The target is the Retrotransposon Copia-like N-terminal domain-containing protein from Physisporinus lineatus.

Target sequence: MTDSSTSISIVSLNNSNYTTWKSDISAVLRCKGLFRLVNGTVSKPSDKPEDATQLESYLDKLDRAAGLLVLHVDKDQRVHLAGIEDDPIAMWKKLEEDKIQCL

Starting nanobody, numbered sequentially along the chain: QVQLQESGGGSVQPGGSLTLSCAASGYTFEDDIMGWFRQAPGKENEGVAAINDGGDYTTYADSVKGRFTISRDNAKDTVYLRMNSLKPEDTAIYYCASLEDIYLPPEDVDYWGQGTQVTVSS

In silico complex, binder last:
Amino acid sequence: MTDSSTSISIVSLNNSNYTTWKSDISAVLRCKGLFRLVNGTVSKPSDKPEDATQLESYLDKLDRAAGLLVLHVDKDQRVHLAGIEDDPIAMWKKLEEDKIQCL
Amino acid sequence: QVQLQESGGGSVQPGGSLTLSCAASGYTFEDDIMGWFRQAPGKENEGVAAINDGGDYTTYADSVKGRFTISRDNAKDTVYLRMNSLKPEDTAIYYCASLEDIYLPPEDVDYWGQGTQVTVSS
């Protein structure tokens, strides 16, 4: 296998499949506990020492969500994510904005 | 410092019901995926049920579908396993766990509970 696969197969994002892709990737994100983080519902924990465990978990989930998104975006579409490939919240928002404006 | 504590185990006759609870402390429970596993004597550990952080996705092993229900109360940092129509083959030590995903088996388990015994016999 060439990716960190799940049992769910998703066609990578291209110029014509945003709606289907969003639905499929959203289901995978929910199955992995990442959707509420990616859509901004879950806030970043504080830098206070008593929140260190929560902050570490949050940052780990950001990394996993970013990897999942980049692996399921075609190379032609990844150029639109340059500079934000480590920020899944920013990537999610940008892809939504770009695809809505094309409608 | 992360702790998962199961309770509610015990002995019951076939056809009976039990509800297991798992109380979590030391992390952000409401943002985590939770599951129940069991290990019967002489058998491998098997996943029983999992529930995602929002409670809107659940997974069950085929052997318990229709009889067991996983649920969660994020205000109490607690996950539950309601077990109905219990059979002797459900006898096992039941473990609560925090999971990387809702699949059975999951990609990884982050934390394990201590376990609680369920015995189904006359």

All structures and binding outcomes here are computed predictions, with nothing measured at the bench.

## Trial 1: D32W

With D32W in the nanobody's CDR1, the modelled interaction gets weaker. The original aspartate only grazes the target's K61, and the tryptophan variant cannot be placed with confidence. A bulky ring may suit this positively charged neighborhood less than a small acid. The starting design remains the baseline.

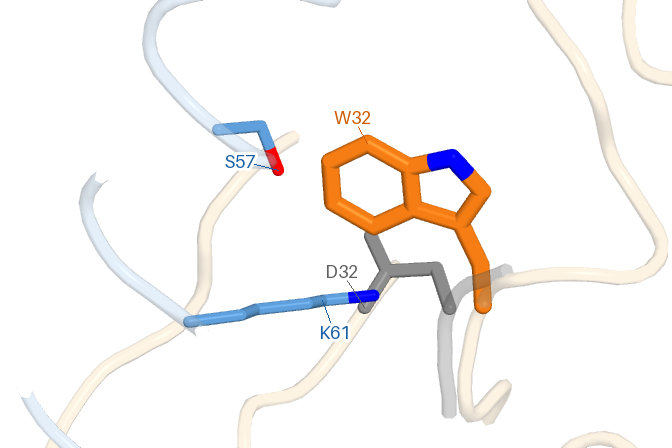
D32W beside target S57 and K61, with the old side chain in gray, the new one in orange and target residues in blue. Here and below, any dashes link polar atoms that lie close in one sampled model; only those that persist from model to model count as bonds in the text.

## Trial 2: D53A

D53A, in CDR2, is predicted to impair binding. The aspartate forms a salt bridge with the target's R36, and without it the model finds no reliable binding position. Alanine probably offers too little in exchange, having neither a charge nor much surface to lay against the arginine.

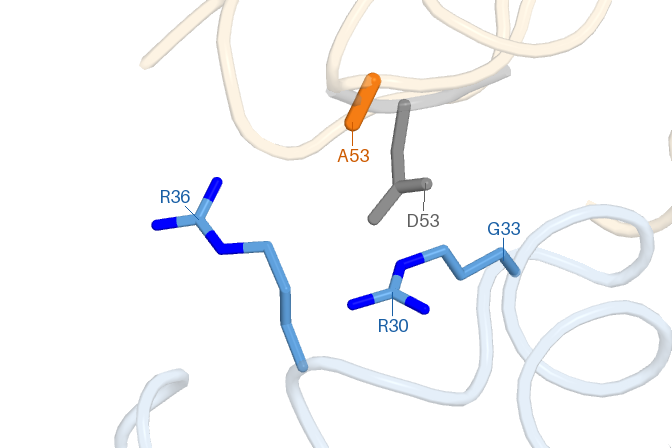
D53A with target R30, G33 and R36.

## Trial 3: I33W, N52S and I102V

The predicted effect of combining I33W, N52S and I102V is negative. In the baseline, I33 rests against target K32 and G33, and N52 hydrogen-bonds to the backbone of target R30. I102 lies against target C31, with a hydrogen bond joining their backbones. One side chain grows and two shrink along this short stretch, leaving the placement uncertain and no single change to blame.

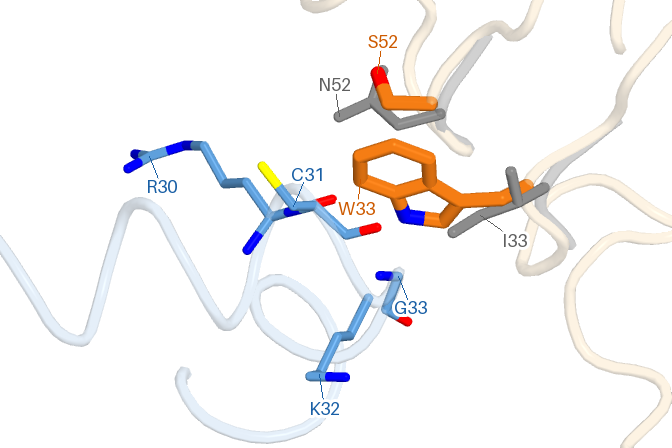
I33W and N52S laid onto the earlier pose, near target R30, C31, K32 and G33.

## Trial 4: N52Y

N52Y alone makes the nanobody less likely to bind, by the model. Asparagine's hydrogen bond to the backbone of target R30 brings it close to the surface, where a tyrosine ring may not fit. The variant gives no dependable structure in which to check that idea.

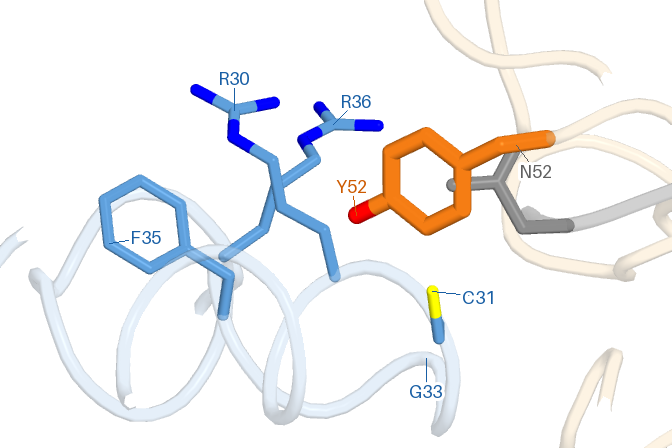
N52Y with target R30, C31, G33, F35 and R36.

## Trial 5: Y27W, N52K and Y103F

The modelled interface deteriorates under Y27W, N52K and Y103F. Before the changes, Y27 brushes target Q54, Y103 leans on target C31, and N52 bonds to the target backbone. Afterward, the model is unsure where the nanobody sits. A lysine near the target's R30 could bring charge repulsion, though either aromatic swap may also contribute.

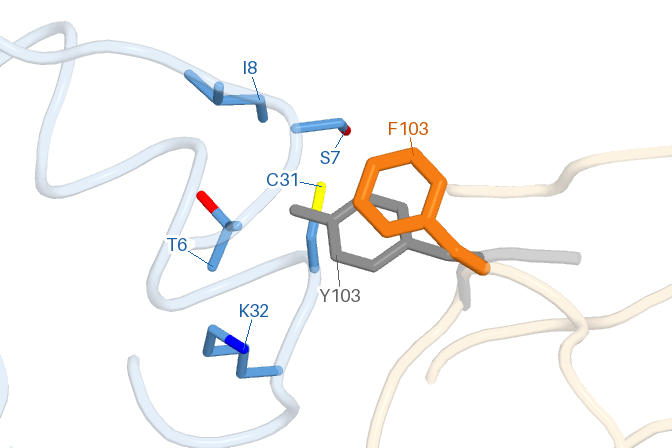
Y103F laid onto the earlier pose, near target T6, C31 and K32.

## Trial 6: Y27F, I33Y and E100L

Together, Y27F, I33Y and E100L weaken the modelled interaction, and no convincing complex emerges. Leucine cannot reproduce the salt bridge from CDR3's E100 to target R64, while tyrosine adds bulk where I33 meets target K32 and G33. Either seems a likelier cause than trimming Y27, which hardly reaches target Q54, but the trial does not separate them.

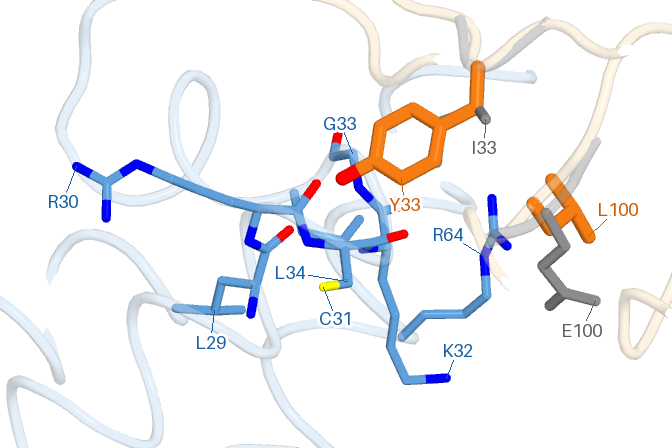
I33Y and E100L laid onto the earlier pose, near target K32, G33 and R64.

## Trial 7: I102Q

I102Q, in CDR3, has a negative predicted effect. I102 meets target C31 through both its side chain and a backbone hydrogen bond. Glutamine could in principle keep that bond, yet the variant has no well-defined position on the target. This suggests that the nonpolar side chain itself matters beside the cysteine.

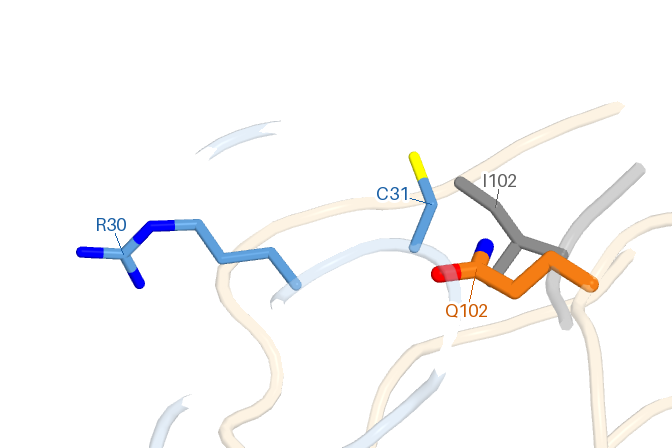
I102Q with target R30 and C31.

## Trial 8: I33Q

By the model, I33Q lowers the chance of binding. Isoleucine covers target K32 and G33, and the glutamine variant cannot be docked reliably. Glycine leaves the target's backbone exposed, and a compact hydrophobic side chain plausibly fits there better than a flexible polar one. The baseline is still the starting design.

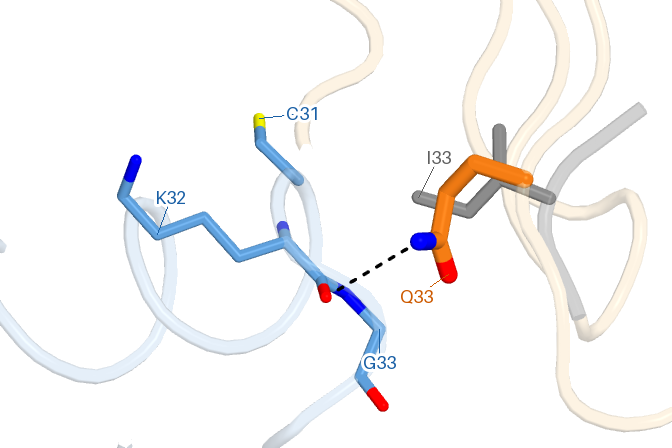
I33Q with target C31, K32 and G33.

## Trial 9: F29L, D53Y and D56E

With F29L, D53Y and D56E, the modelled interface improves. Y53 lies against target R36 in place of the aspartate's salt bridge, so this position can do without a charge, perhaps because a ring offers surface that alanine lacks. E56 keeps the salt bridge to target R30. L29 lightly touches target Q54, where F29 had no consistent partner.

The nanobody also shifts. Its Y27 settles against target Q54, and its D31 trades a salt bridge with target R36 and contact with V42 for a hydrogen bond to R36's backbone and contact with G33. N52 loses its backbone bond to target R30. No one change can take the credit, and all three enter the new baseline.

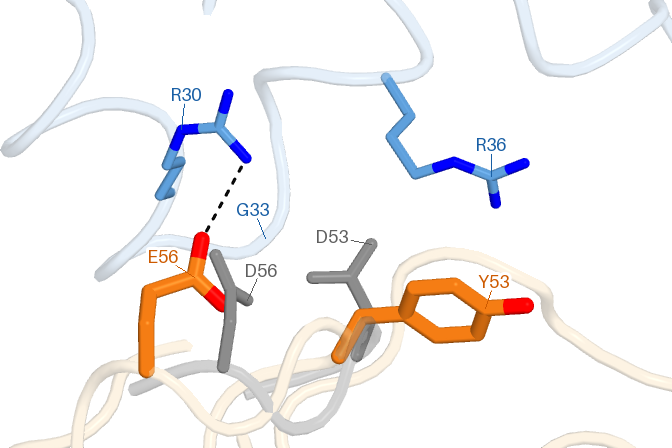
D53Y and D56E with target R30, G33 and R36.

## Trial 10: L29A, Y57R and E100Y

L29A, Y57R and E100Y make the modelled interaction much weaker, with no trustworthy placement. The nanobody's Y57 had covered target A27, R30 and C31, and arginine there would face another positive charge. E100Y gives up the salt bridge to target R64, while L29A shortens a side chain with only a faint contact. The two changes in charge are the likelier culprits.

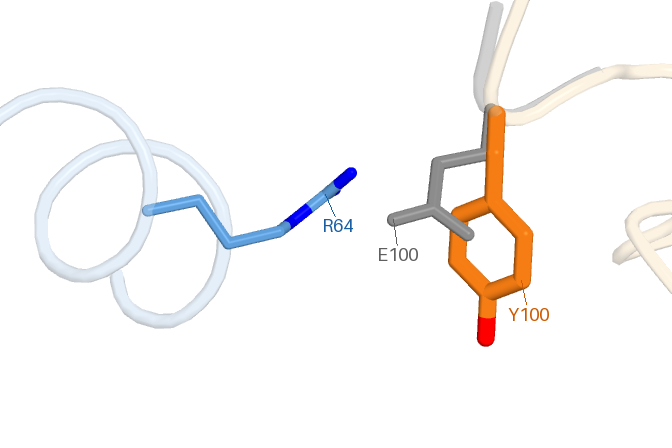
E100Y laid onto the earlier pose, near target R64.

## Trial 11: I33V, E56D and P105S

I33V, E56D and P105S look mild, but are predicted to impair binding severely. Valine has less surface for target K32 and G33, and aspartate has less reach toward target R30, although it bridged that residue in the starting design. P105 has no regular target contact but may stiffen CDR3. The model cannot position the variant, and the old contacts do not clearly explain so large a drop.

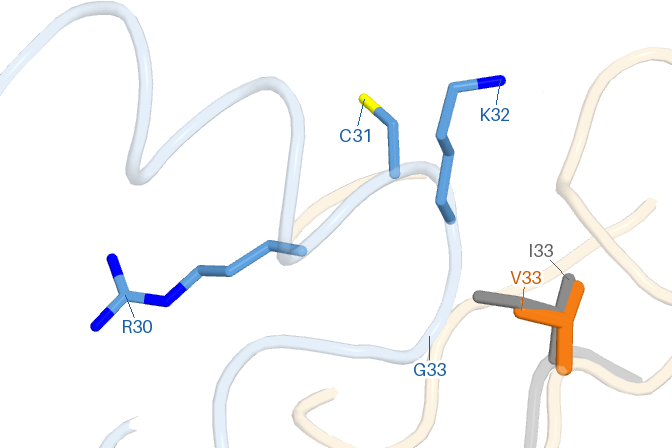
I33V with target R30, C31, K32 and G33.

## Trial 12: D31T

After D31T alone, the modelled interaction gets much stronger. D31 had lain against target G33 and R36 and hydrogen-bonded to the backbone of L34, F35 and R36. T31 makes no lasting contact at all.

Instead, the nanobody moves and its other CDR1 residues engage. T28 hydrogen-bonds to target R36 through both backbone and side chain, and Y27 gains target Y58. D32 gives up a salt bridge with target K61 and now pairs with R36. In CDR3, E100 and D101 lose some close packing but hold salt bridges to target R64 and K32. The aspartate at 31 may have been holding the loop in a less favorable arrangement, despite its many contacts. D31T joins the baseline.

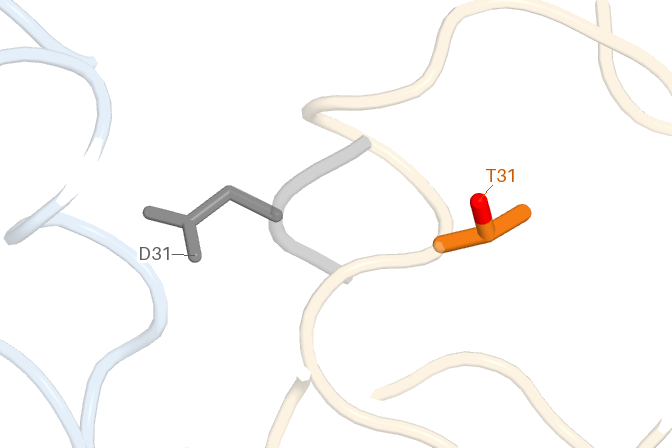
D31T with the old binder laid onto the new pose, and no target residue close enough to draw.

## Trial 13: Y27F, Y57H and Y103R

The predicted effect of Y27F, Y57H and Y103R is negative. Y27 had nestled among target P45, Q54, S57 and Y58, but phenylalanine keeps only Q54. H57 retains target R30 and C31 while losing A27. R103 replaces a marginal contact with a positive charge near target K32. The nanobody's T28 also loses a hydrogen bond to target R36 and its contact with V42, so the cost may be shared.

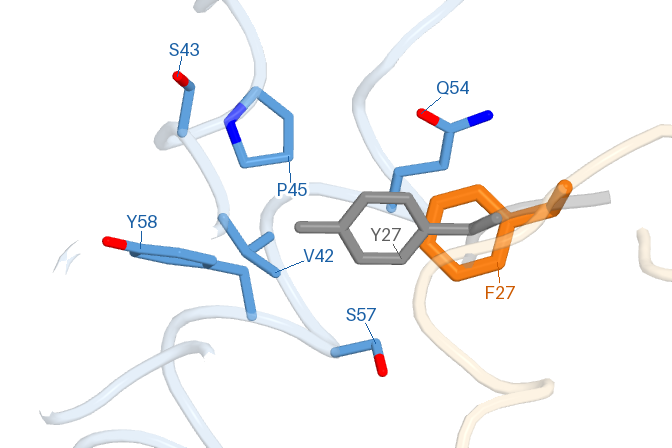
Y27F with target P45, Q54, S57 and Y58.

## Trial 14: L29I, D32G and Y53D

Carrying L29I, D32G and Y53D, the nanobody is far less likely to bind, by the model, and has no settled position. In the baseline, L29 tucks against target L37, V42 and K61, where isoleucine's different branching may fit poorly. Glycine removes D32's salt bridge to target R36, and Y53D takes away the ring beside that same arginine. Their separate effects are unknown.

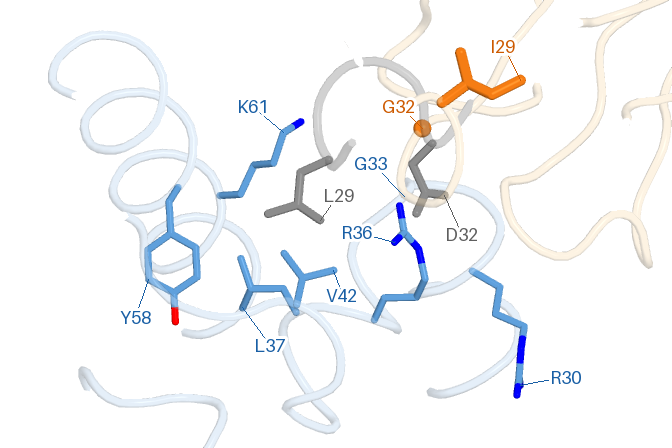
L29I and D32G laid onto the earlier pose, near target G33, R36, L37, V42 and K61.

## Trial 15: D32T, Y53D and Y103T

The modelled interface deteriorates sharply with D32T, Y53D and Y103T. D53 forms a salt bridge with target R36, but T32 loses its own and only skims target K61. T103 drops the tyrosine's faint contacts. As the nanobody shifts, Y27 leaves target P45 and Y58 for T53 and a hydrogen bond to S57, and E30 replaces T28 in the backbone bond to target R36. Supplying the acid from position 53 apparently does not make up for the disturbed CDR1.

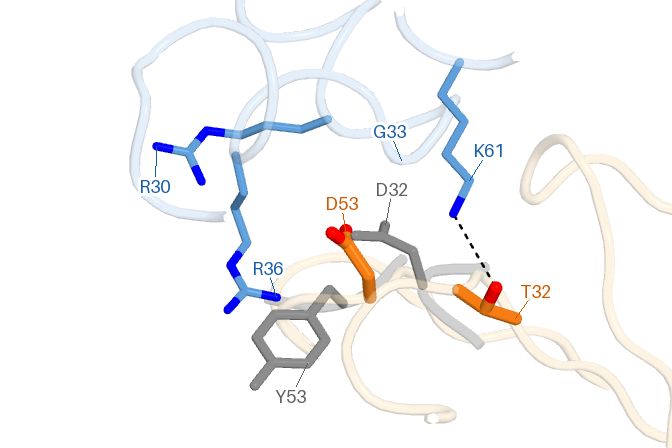
Y53D and D32T with target R30, G33, R36 and K61.

## Trial 16: Y27G, T28I and T59D

Y27G, T28I and T59D are predicted to impair binding. Glycine abandons the tyrosine's patch around target P45 and Y58. I28 keeps the backbone hydrogen bond to target R36, but has no hydroxyl for the side-chain bond and no longer meets target V42. D59 puts a negative charge near the target's D3, where threonine had no steady partner. Each could contribute.

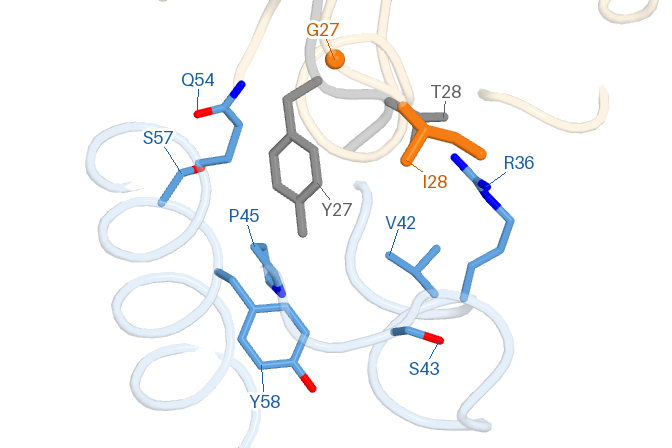
Y27G and T28I with target R36, V42, P45, Q54, S57 and Y58.

## Trial 17: N52Y

On the current baseline, N52Y has a strongly negative predicted effect. The tyrosine presses against target R30, which asparagine now scarcely reaches, but other contacts suffer. Y27 loses target Y58, T28 loses target V42 and a hydrogen bond to R36, and E100 comes near the like-charged target D60. As in trial 4, the ring may be too bulky, here apparently unsettling CDR1.

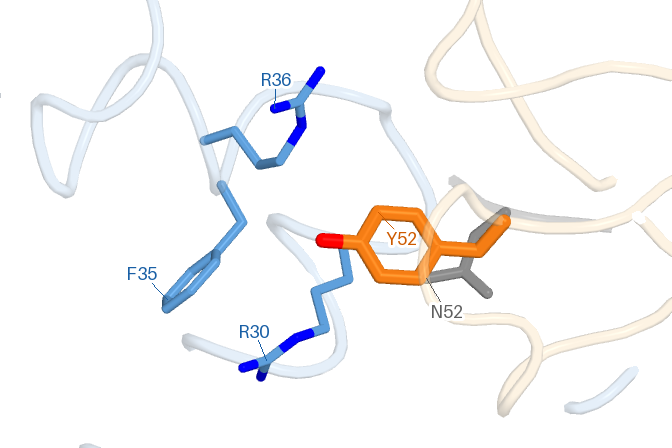
N52Y with target R30, F35 and R36.

## Trial 18: T28P, I33A and E56S

Combining T28P, I33A and E56S leaves the modelled interaction far weaker and the placement unresolved. Proline has neither the backbone NH nor the hydroxyl that let threonine donate hydrogen bonds, threatening the link to target R36. Alanine offers little cover for target K32 and G33, and serine cannot form a salt bridge with target R30. Any of these could matter.

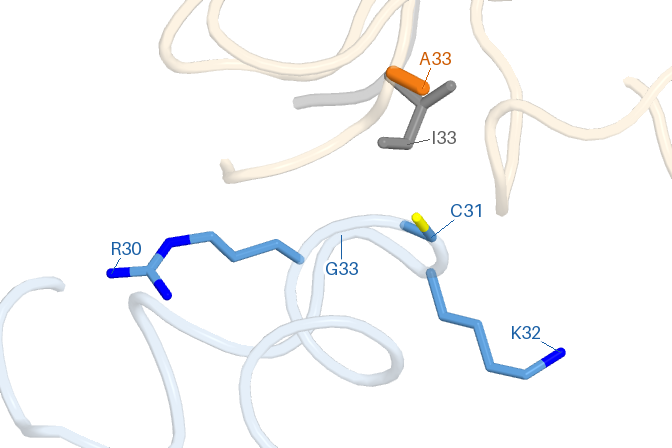
I33A laid onto the earlier pose, near target R30, C31, K32 and G33.

## Trial 19: Y57R, T59I and D101T

With Y57R, T59I and D101T, binding becomes much less likely in the model, which finds no credible complex. Arginine again replaces the ring covering target A27, R30 and C31, while D101T removes the salt bridge to target K32. T59 had no consistent contact to lose. Adding a positive charge and removing a negative one probably suits this basic surface poorly.

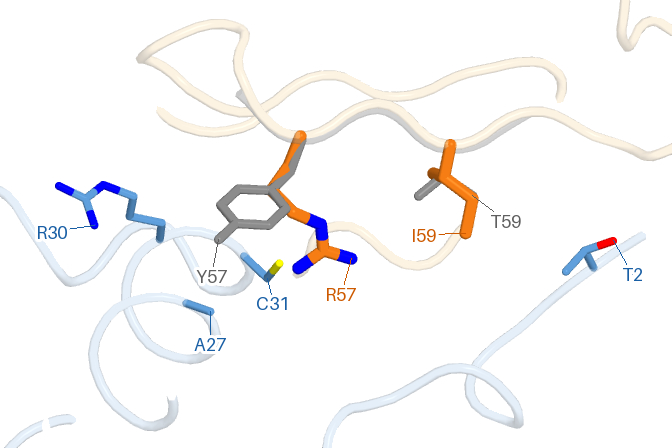
Y57R and T59I laid onto the earlier pose, near target T2, A27, R30 and C31.

## What this target wants

The best design is the baseline from trial 12, carrying F29L, D31T, D53Y and D56E. It is predicted to bind far better than the start, with moderate confidence in the modelled interface.

Final sequence: QVQLQESGGGSVQPGGSLTLSCAASGYTLETDIMGWFRQAPGKENEGVAAINYGGEYTTYADSVKGRFTISRDNAKDTVYLRMNSLKPEDTAIYYCASLEDIYLPPEDVDYWGQGTQVTVSS

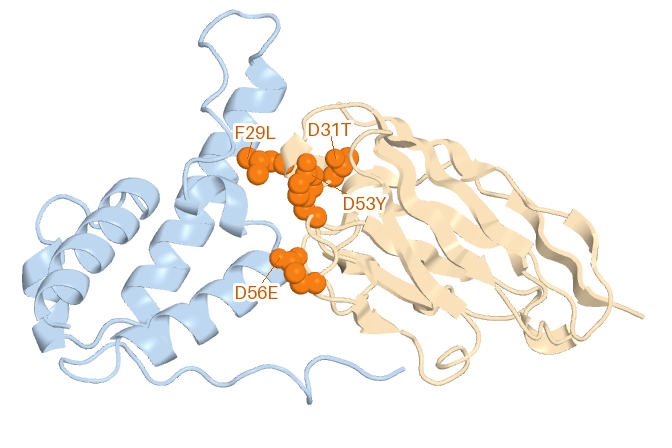
The final complex, with the target in pale blue, the binder in pale orange and side chains that differ from the start as orange spheres.

The predictions favor acids facing the target's basic residues: binder D32 with R36, E56 with R30, D101 with K32 and E100 with R64. Acids are not welcome everywhere, however. The clearest single gain comes from threonine replacing aspartate at binder position 31, which appears to let CDR1 reseat.

In that arrangement, the favored CDR1 has tyrosine at 27 against target P45 and Y58, threonine at 28 hydrogen-bonding to target R36, and leucine at 29 against target L37 and V42, with E30 bonding to target S57. Around target R30 to R36, the model prefers isoleucines at binder positions 33 and 102 and tyrosines at 53 and 57. Many of these preferences rest on grouped changes and remain tentative.

The predictions argue against bulky rings at binder positions 32 and 52, glutamine at 33 or 102, and alanine at 53. Less directly, they discourage new positive charges near target R30 and K32, and added contacts that come at the expense of CDR1's fit.